A protein surface that mixes aromatic rings with charged side chains poses a double problem: a binder has to cover the greasy parts without stranding polar groups away from water. The site studied here, a patch of strands and loops on a DUF3757 domain-containing protein from Paludibacterium sp., was such a surface, and the binder was a nanobody. All structures and outcomes were computed, so every statement about binding is a prediction from a model and not a measurement.

Target sequence: MVKVKIAWLTASLLTVMTPAWAGSSAHCPAIRDIKVRGMLYSARVDGGGKWLGIADAGSRGRVKTFDRAIIYPTEQPTGKAGDTRRLEDMPARFGKCSYNLEHGSVDLRFKPATQPVVFVSPRATASWQKETGAFDFRYFQCRQADPTACLFVYTD

Starting nanobody: EVQLVESGGGLVQPGGSLRLSCAASDYIPSFDGTGWYRQAPGKGREFVAAIFRDGSLNYADSVKGRFTISRDNSKNTVYLQMNSLRAEDTAVYYCAAAYDKPSGKMYWGQGTQVTVSS

The predicted pose of the binder on its target:
Amino acid sequence: MVKVKIAWLTASLLTVMTPAWAGSSAHCPAIRDIKVRGMLYSARVDGGGKWLGIADAGSRGRVKTFDRAIIYPTEQPTGKAGDTRRLEDMPARFGKCSYNLEHGSVDLRFKPATQPVVFVSPRATASWQKETGAFDFRYFQCRQADPTACLFVYTD
Amino acid sequence: EVQLVESGGGLVQPGGSLRLSCAASDYIPSFDGTGWYRQAPGKGREFVAAIFRDGSLNYADSVKGRFTISRDNSKNTVYLQMNSLRAEDTAVYYCAAAYDKPSGKMYWGQGTQVTVSS
């Protein structure tokens, strides 16, 4: 019984040393959760803050479908032999959740309550694809029919 | 339609320097990215350098440490400072811009010739 007591105490210490609480989860807002007021589109962030977007001139109406989410890494790992870093290990900022409207589109930006600047990473990586855009910029894109499937983790 | 106009190309000896300029018909910070590509004879067009709306930069490995991209918003101009030029830098250099990095829509200048020859 002494060995079991010591083992549980050490397991408890190992549990205390786990830093699993550093981040929060979020996702693109479900269409039903987006409030529309003129050209302003908004939704709540669980735990505080908001999603916010202003439709461009000529864009208006109810939200019809989700288009995609974008996460922008702040660094671009090279293909050189000495650079073994993965894109998913780079610091990244949230780009946008894009939606199609009755006319045009709107991009919602992530504005959590705790920070003006937030680093993020894709969660549920099966929903996110690595893409190459203009100027060889590599990024993450989530093209799911359900915006809530575009999960990510952010630091506060 | 967006127009981009390059200038500053020419003939230079190896180890020399040139500065390319790109003027745009739209306000350059309105682009998500602005930058440079080049095309050597018999090769495809390749990425050189970019400056993004947030001020972050991207360089091709072959030019890192030798080329510097910069932006002057008061002159609505993007620059490529090319130092320590080599024969393999010989190409037509194109200014390029994109309103949205994830999209495939890019706007191109006419190109300016850079020739590095002794």
């Amino acid at each position: 019984m002494v060995k079991v007591k010591i083992a549980w105490l050490t397991a408890s210490l190992l549990t205390v040393m786990t830093p699993a609480w550093a981040g929060s989860s979020a996702h693109c807002p479900a269409i039903r959760d987006i409030k529309v007021r003129g050209m302003l589109y908004s939704a709540r962030v669980d735990g505080g803050g908001k999603w916010l977007g202003i439709a461009d001139a000529g864009s208006r109406g109810r939200v019809k479908t989700f288009d995609r989410a974008i996460i922008y890494p702040t660094e671009q790992p090279t293909g050189k032999a000495g650079d073994t870093r993965r894109l998913e290990d780079m610091p990244a900022r949230f780009g946008k959740c894009s939606y199609n409207l009755e006319h045009g589109s709107v991009d919602l930006r992530f504005k959590p309550a705790t920070q003006p600047v937030v680093f993020v990473s894709p969660r549920a990586t099966a929903s996110w694809q690595k893409e190459t855009g203009a100027f060889d910029f590599r990024y993450f894109q989530c093209r799911q029919a359900d915006p809530t499937a575009c999960l990510f983790v952010y630091t506060d | 339609e967006v127009q981009l106009v390059e200038s500053g190309g020419g003939l230079v000896q190896p180890g020399g320097s040139l500065r390319l300029s790109c003027a745009a018909s739209d306000y350059i910070p309105s682009f998500d990215g602005t930058g440079w590509y080049r095309q050597a004879p018999g090769k495809g067009r390749e990425f050189v350098a970019a400056i993004f709306r947030d001020g972050s930069l991207n360089y091709a490995d072959s030019v890192k440490g030798r080329f510097t991209i910069s932006r002057d918003n008061s002159k609505n101009t993007v620059y490529l400072q090319m130092n320590s030029l080599r024969a393999e830098d010989t190409a037509v250099y194109y200014c390029a811009a994109a309103y949205d990095k994830p999209s495939g829509k890019m706007y191109w200048g006419q190109g300016t010739q850079v020739t590095v020859s002794s």

Residues are numbered sequentially along each chain, not by an antibody scheme. At the start, the binder's Tyr37, Phe47, Ala50, Phe52, Ala96 and Met106 surrounded the target's Phe135, while the binder's CDR3 loop reached the target's Ile70, Tyr72 and Tyr139. Each candidate carried two replacements in the binder and was compared with the template, the best design up to that point.

## Candidate 1: positions 32 and 33

CDR1 received asparagine in place of Asp32 and leucine in place of Gly33. The old residues had only grazed the target's Tyr72 and Phe135, respectively. The candidate was predicted to bind far worse, and the model could not place it reliably. Leucine may have crowded a spot where glycine needed no room.

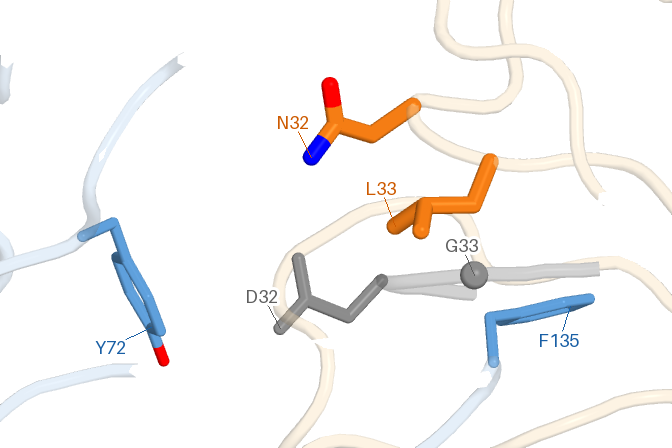
Asn32 and Leu33 near target Tyr72 and Phe135, with old side chains gray, new ones orange and target residues blue. Here and below, any dashes link polar atoms that lie close in one sampled model; the text goes by what most predictions agree on, which may be fewer bonds.

## Candidate 2: positions 32 and 52

Arginine went in place of Asp32, at the edge of target Tyr72, and leucine in place of CDR2's Phe52, which had rested on target Phe135 and Phe137. Predicted binding was much worse, with no dependable pose. Losing a ring that spanned both target phenylalanines was a plausible cause, as was the charge reversal.

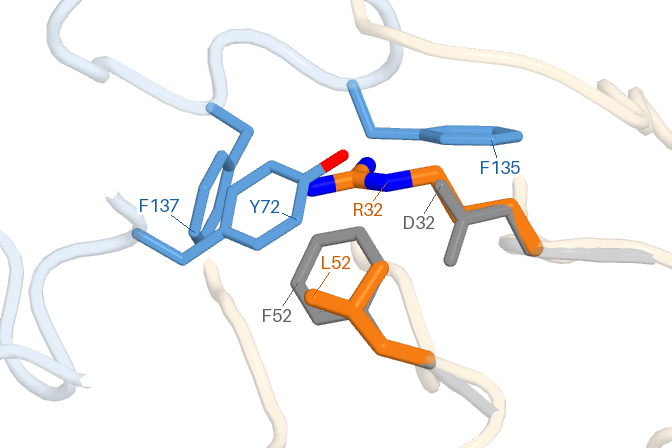
Arg32 and Leu52, overlaid on the template's pose, with target Tyr72, Phe135 and Phe137.

## Candidate 3: positions 35 and 102

This candidate had phenylalanine in place of CDR1's Gly35, which had brushed target Phe135, and glutamine in place of CDR3's Pro102. The proline had lain against target Ile70, Tyr72 and Tyr139, its backbone hydrogen-bonded to the last. The pair was predicted to bind far worse, and no convincing complex emerged. Glutamine probably suited that hydrophobic patch poorly, and the new ring may have lacked space.

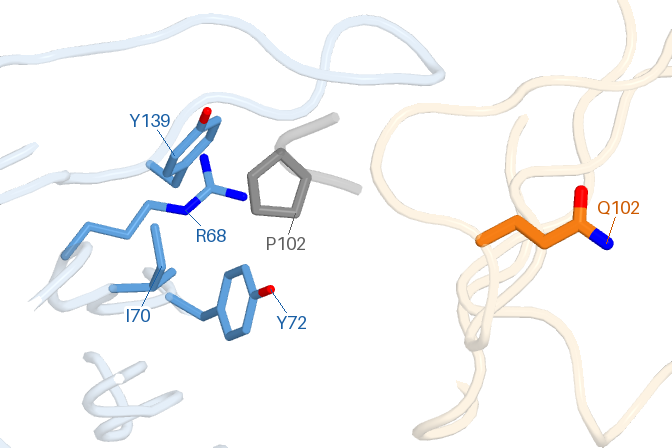
Gln102, overlaid on the template's pose, with target Arg68, Ile70, Tyr72 and Tyr139.

## Candidate 4: positions 101 and 106

CDR3 took threonine in place of Lys101 and tryptophan in place of Met106. The lysine had leaned on target Tyr72 and Phe137 and shared a backbone hydrogen bond with Ala134; the methionine had covered target Ala134 and Phe135. Far worse binding was predicted, and the pose was uncertain. A rigid indole perhaps could not fit where flexible methionine had, while threonine lacked lysine's reach.

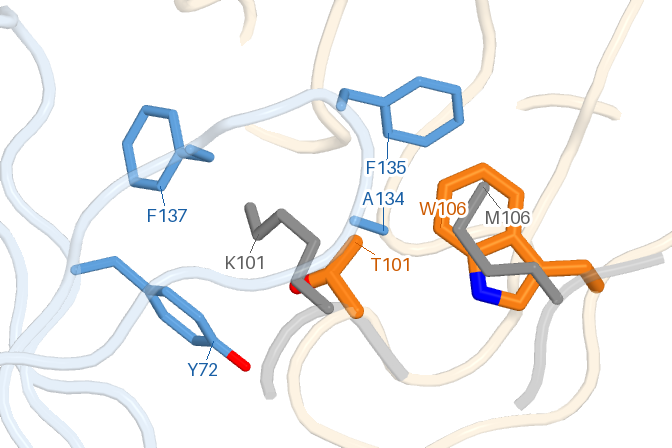
Thr101 and Trp106 with target Tyr72, Ala134, Phe135 and Phe137.

## Candidate 5: positions 35 and 102

Lysine stood in place of Gly35, beside target Phe135, and isoleucine in place of Pro102, on the target's Ile70 and tyrosines. This candidate was predicted to bind far worse and found no trustworthy placement. Isoleucine kept its position hydrophobic, so suspicion fell more on putting a long, charged side chain next to Phe135.

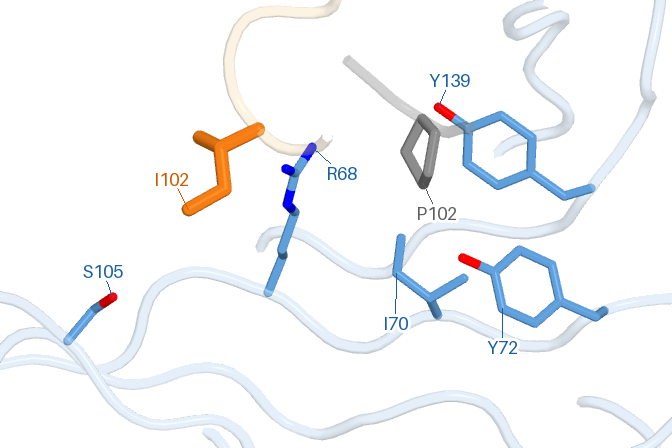
Ile102, overlaid on the template's pose, with target Arg68, Ile70, Tyr72, Ser105 and Tyr139.

## Candidate 6: positions 101 and 102

The replacements were glycine in place of Lys101, which had touched target Tyr72, Ala134 and Phe137, and valine in place of Pro102, which had touched target Ile70, Tyr72 and Tyr139. The model predicted worse binding. Gly101 kept the backbone bond to Ala134 but lost the aromatic contacts. Val102 retained proline's neighbors without the bond to Tyr139. Reduced packing and a looser loop could both have contributed.

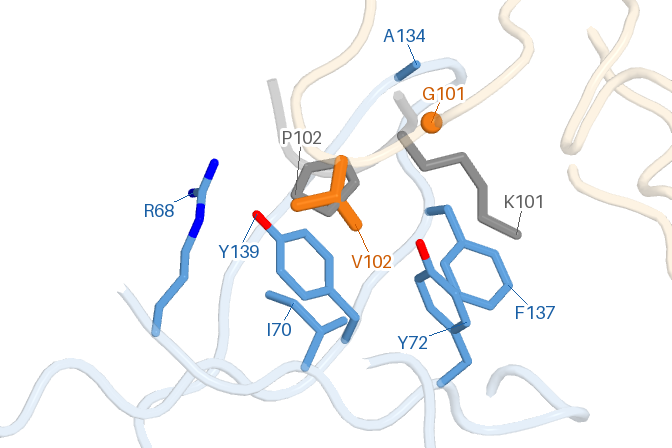
Gly101 and Val102 with target Arg68, Ile70, Tyr72, Ala134, Phe137 and Tyr139.

## Candidate 7: positions 33 and 35

Serine was put in place of Gly33 and phenylalanine in place of Gly35; both glycines had made only slight contact with target Phe135. The candidate was predicted to bind much worse, without a credible pose. These glycines may have mattered for the space they left, or for the backbone shape they allowed.

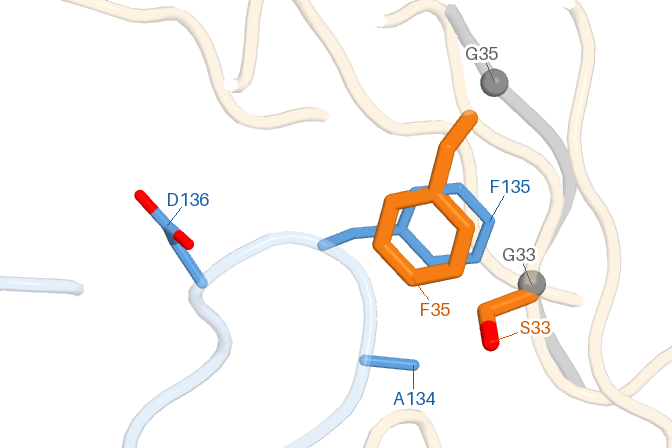
Ser33 and Phe35, overlaid on the template's pose, with target Ala134, Phe135 and Asp136.

## Candidate 8: positions 50 and 98

Glycine came in place of CDR2's Ala50, which had pressed on target Phe135, and arginine in place of CDR3's Ala98, which had skimmed target Ala134 and Phe135. The prediction was far worse binding, with no settled complex. A bulky cation beside this nonpolar loop seemed the likelier burden.

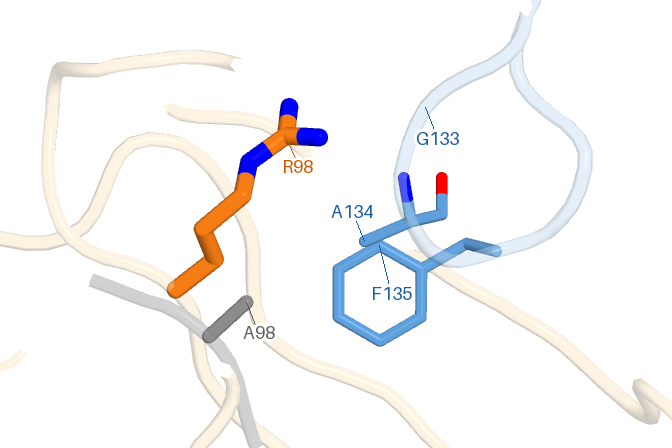
Arg98 with target Gly133, Ala134 and Phe135.

## Candidate 9: positions 50 and 102

Glycine in place of Ala50, a contact of target Phe135, was paired with phenylalanine in place of Pro102, a contact of target Ile70, Tyr72 and Tyr139. This candidate was predicted to bind better and became the template. Phe102 kept those neighbors, added Phe137 and made its backbone hydrogen bond to target Arg68 instead of Tyr139. Gly50 hardly reached Phe135. Broader aromatic coverage was therefore the likely source of the gain, though neither replacement was tested alone.

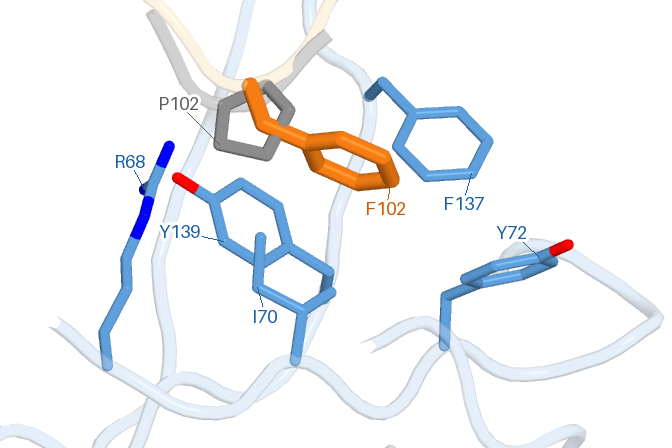
Phe102 with target Arg68, Ile70, Tyr72, Phe137 and Tyr139.

## Candidate 10: positions 33 and 102

Leucine went in place of Gly33, at the fringe of target Phe135, and also in place of Phe102, which had covered target Ile70, Tyr72, Phe137 and Tyr139. Binding was predicted to be far worse. Leu33 met target Ala134 and Phe135, while Leu102 left Phe137 and Tyr139 for target Gly95 and Lys96. The binder's Phe52 came off Phe135, and its Lys101 lost the bond to Ala134. New contacts, including a salt bridge from binder Asp100 to target Arg109, apparently could not repay this displacement.

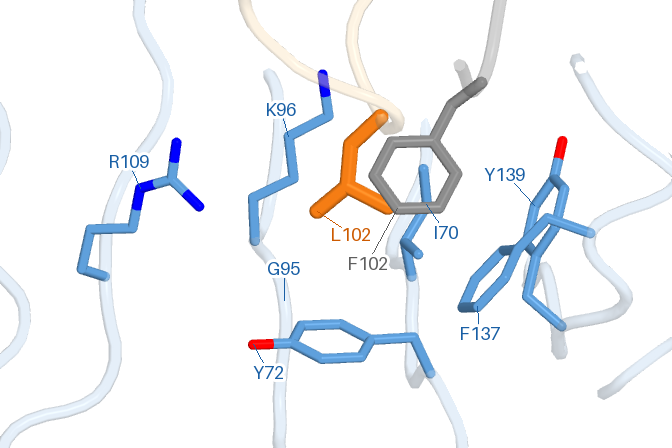
Leu102 with target Ile70, Tyr72, Gly95, Lys96, Arg109, Phe137 and Tyr139.

## Candidate 11: positions 52 and 58

CDR2 carried glycine in place of Phe52, which had spanned target Phe135 and Phe137, and threonine in place of Asn58, which had hydrogen-bonded to the backbone of target Phe135 and Asp136. The candidate was predicted to bind worse. Thr58 kept the Phe135 bond and reached Phe137, but Gly52 offered almost no contact. The binder's Phe102 also lost target Arg68 and Phe137, suggesting that Phe52 had helped seat the aromatic cluster.

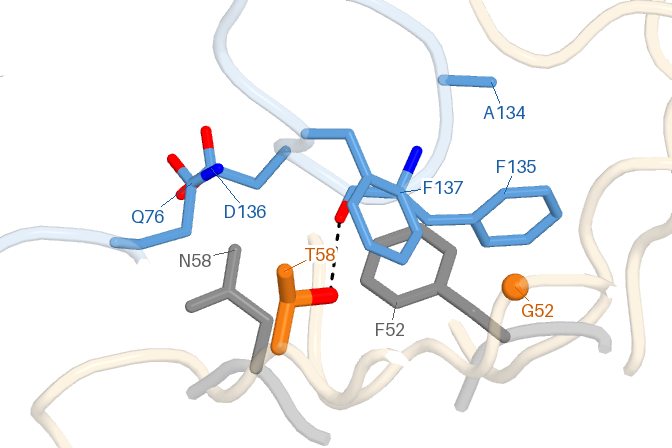
Gly52 and Thr58 with target Gln76, Ala134, Phe135, Asp136 and Phe137.

## Candidate 12: positions 35 and 100

Asparagine was set in place of Gly35, next to target Phe135, and glutamate in place of CDR3's Asp100, which in this template only approached target Arg68 and Lys96. Much worse binding was predicted. Glu100 formed salt bridges with both, and Asn35 pressed on Phe135. However, the binder's Tyr37 lost its hydrogen bond to the Phe135 backbone, and its Phe47 left target Phe135 and Asp136. Filling position 35 may have pushed the target loop off the framework.

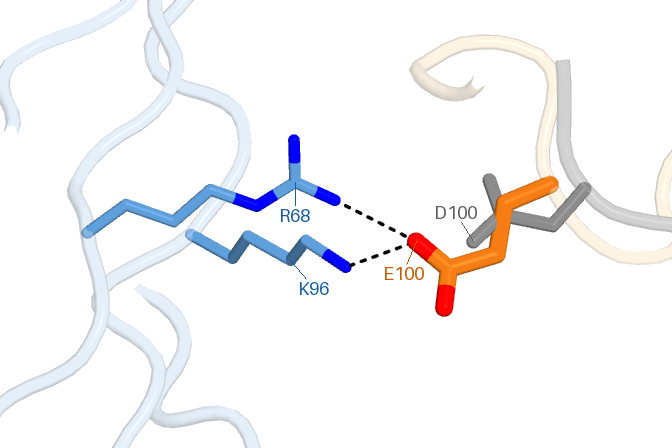
Glu100 with target Arg68 and Lys96.

## Candidate 13: positions 101 and 102

Valine stood in place of Lys101, which had contacted target Ala134 and Phe137, and tyrosine in place of Phe102, which had covered the aromatic patch and bonded to target Arg68. The pair was predicted to bind worse. Val101 preserved lysine's contacts, and Tyr102 kept the packing and added target Lys96, but the Arg68 bond disappeared. Accommodating the hydroxyl or the branched valine may have shifted the loop.

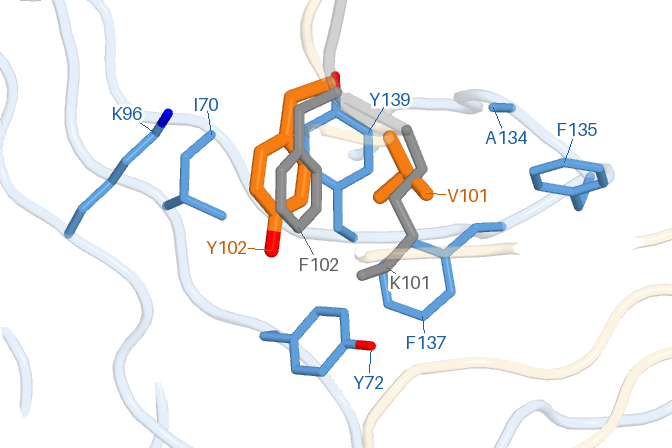
Val101 and Tyr102 with target Ile70, Tyr72, Lys96, Ala134, Phe135, Phe137 and Tyr139.

## Candidate 14: positions 58 and 106

Isoleucine was placed in the position of Asn58, a hydrogen-bonding partner of the target loop's backbone, with tryptophan in place of Met106, which had covered target Ala134 and Phe135. Predicted binding was far worse, and the model gave no reliable arrangement. Isoleucine's side chain could not hydrogen-bond, but the similar result of candidate 4 also cast suspicion on tryptophan's bulk.

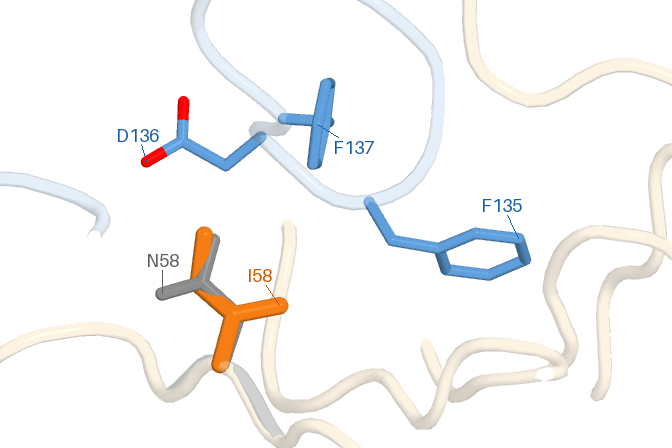
Ile58, overlaid on the template's pose, with target Phe135, Asp136 and Phe137.

## Candidate 15: positions 34 and 97

Valine came in place of CDR1's Thr34 and tyrosine in place of CDR3's Ala97, both marginal neighbors of target Phe135. The candidate was predicted to bind about as well as the template, which was retained. Both new residues stayed marginal, probably because their side chains faced away from the target.

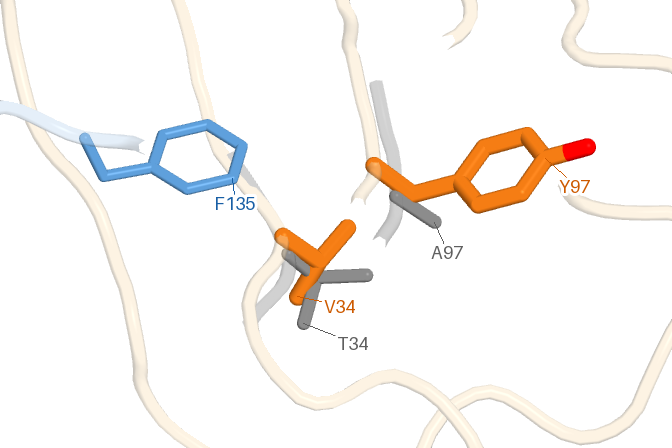
Val34 and Tyr97 with target Phe135.

## Candidate 16: positions 34 and 50

Valine went in place of both Thr34 and Gly50, neither of which had more than grazed target Phe135. Better binding was predicted, and this candidate became the template. Val50 packed against Phe135 while Val34 remained peripheral, so filling the gap at position 50 was the likelier cause. The binder's Asp100 gained a salt bridge to target Arg68, and its Ser103 a backbone bond to target Ala134. In exchange, binder Asn58 lost its hydrogen bonds and Phe47 its contact with target Asp136.

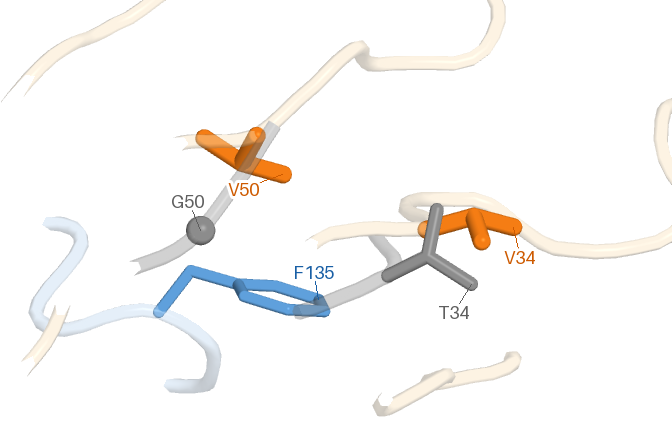
Val34 and Val50 with target Phe135.

## Candidate 17: positions 34 and 103

Phenylalanine was put in place of Val34, on the outskirts of target Phe135, and glycine in place of CDR3's Ser103, whose backbone had bonded to target Ala134. Predicted binding was essentially unchanged, and the template stayed. Phe34 remained peripheral, and Gly103 lost the bond, only brushing target Gly133, Ala134 and Tyr139. That bond apparently added little.

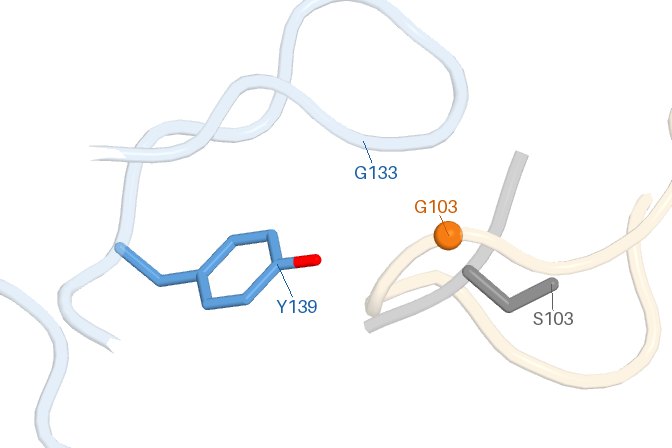
Gly103 with target Gly133 and Tyr139.

## The final design

Candidate 16 was the best overall, with valine in place of Thr34, valine in place of Ala50 and phenylalanine in place of Pro102. It was predicted to bind far better than the starting nanobody, with moderate confidence in the modeled interface.

Final sequence: EVQLVESGGGLVQPGGSLRLSCAASDYIPSFDGVGWYRQAPGKGREFVAVIFRDGSLNYADSVKGRFTISRDNSKNTVYLQMNSLRAEDTAVYYCAAAYDKFSGKMYWGQGTQVTVSS

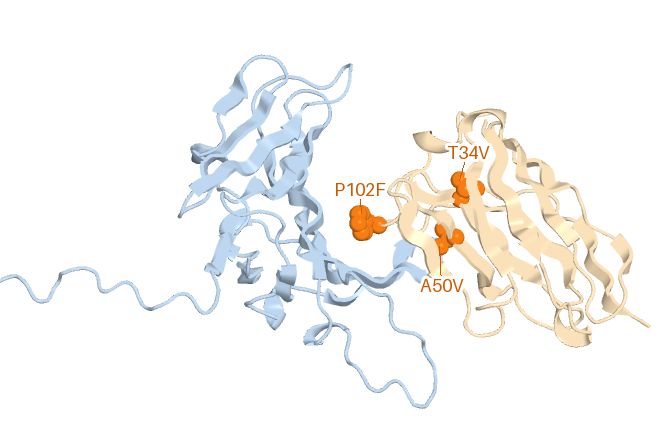
The final complex, with the target pale blue, the binder pale orange and side chains that differ from the start as orange spheres.

## What the target wanted

The predictions favored a snug hydrophobic pocket for the target's Phe135, built from the binder's Tyr37, Phe47, Val50, Phe52, Ala96 and Met106. Position 50 suited a compact aliphatic side chain, 52 an aromatic ring and 106 a flexible one. They also favored phenylalanine at binder position 102, spread across target Ile70, Tyr72, Phe137 and Tyr139. Polar anchors completed the interface: binder Tyr37 to the target's Phe135 backbone, Lys101's backbone to target Ala134, and Asp100 and the Phe102 backbone to target Arg68.

Binder positions 34 and 97 appeared tolerant. The predictions disfavored candidates that filled Gly33 or Gly35, removed the ring at 52, shortened Lys101, or introduced arginine at 98 or tryptophan at 106, although each came paired with another replacement. Extra contacts, even salt bridges, did not raise predicted binding when the pocket around Phe135 was disturbed.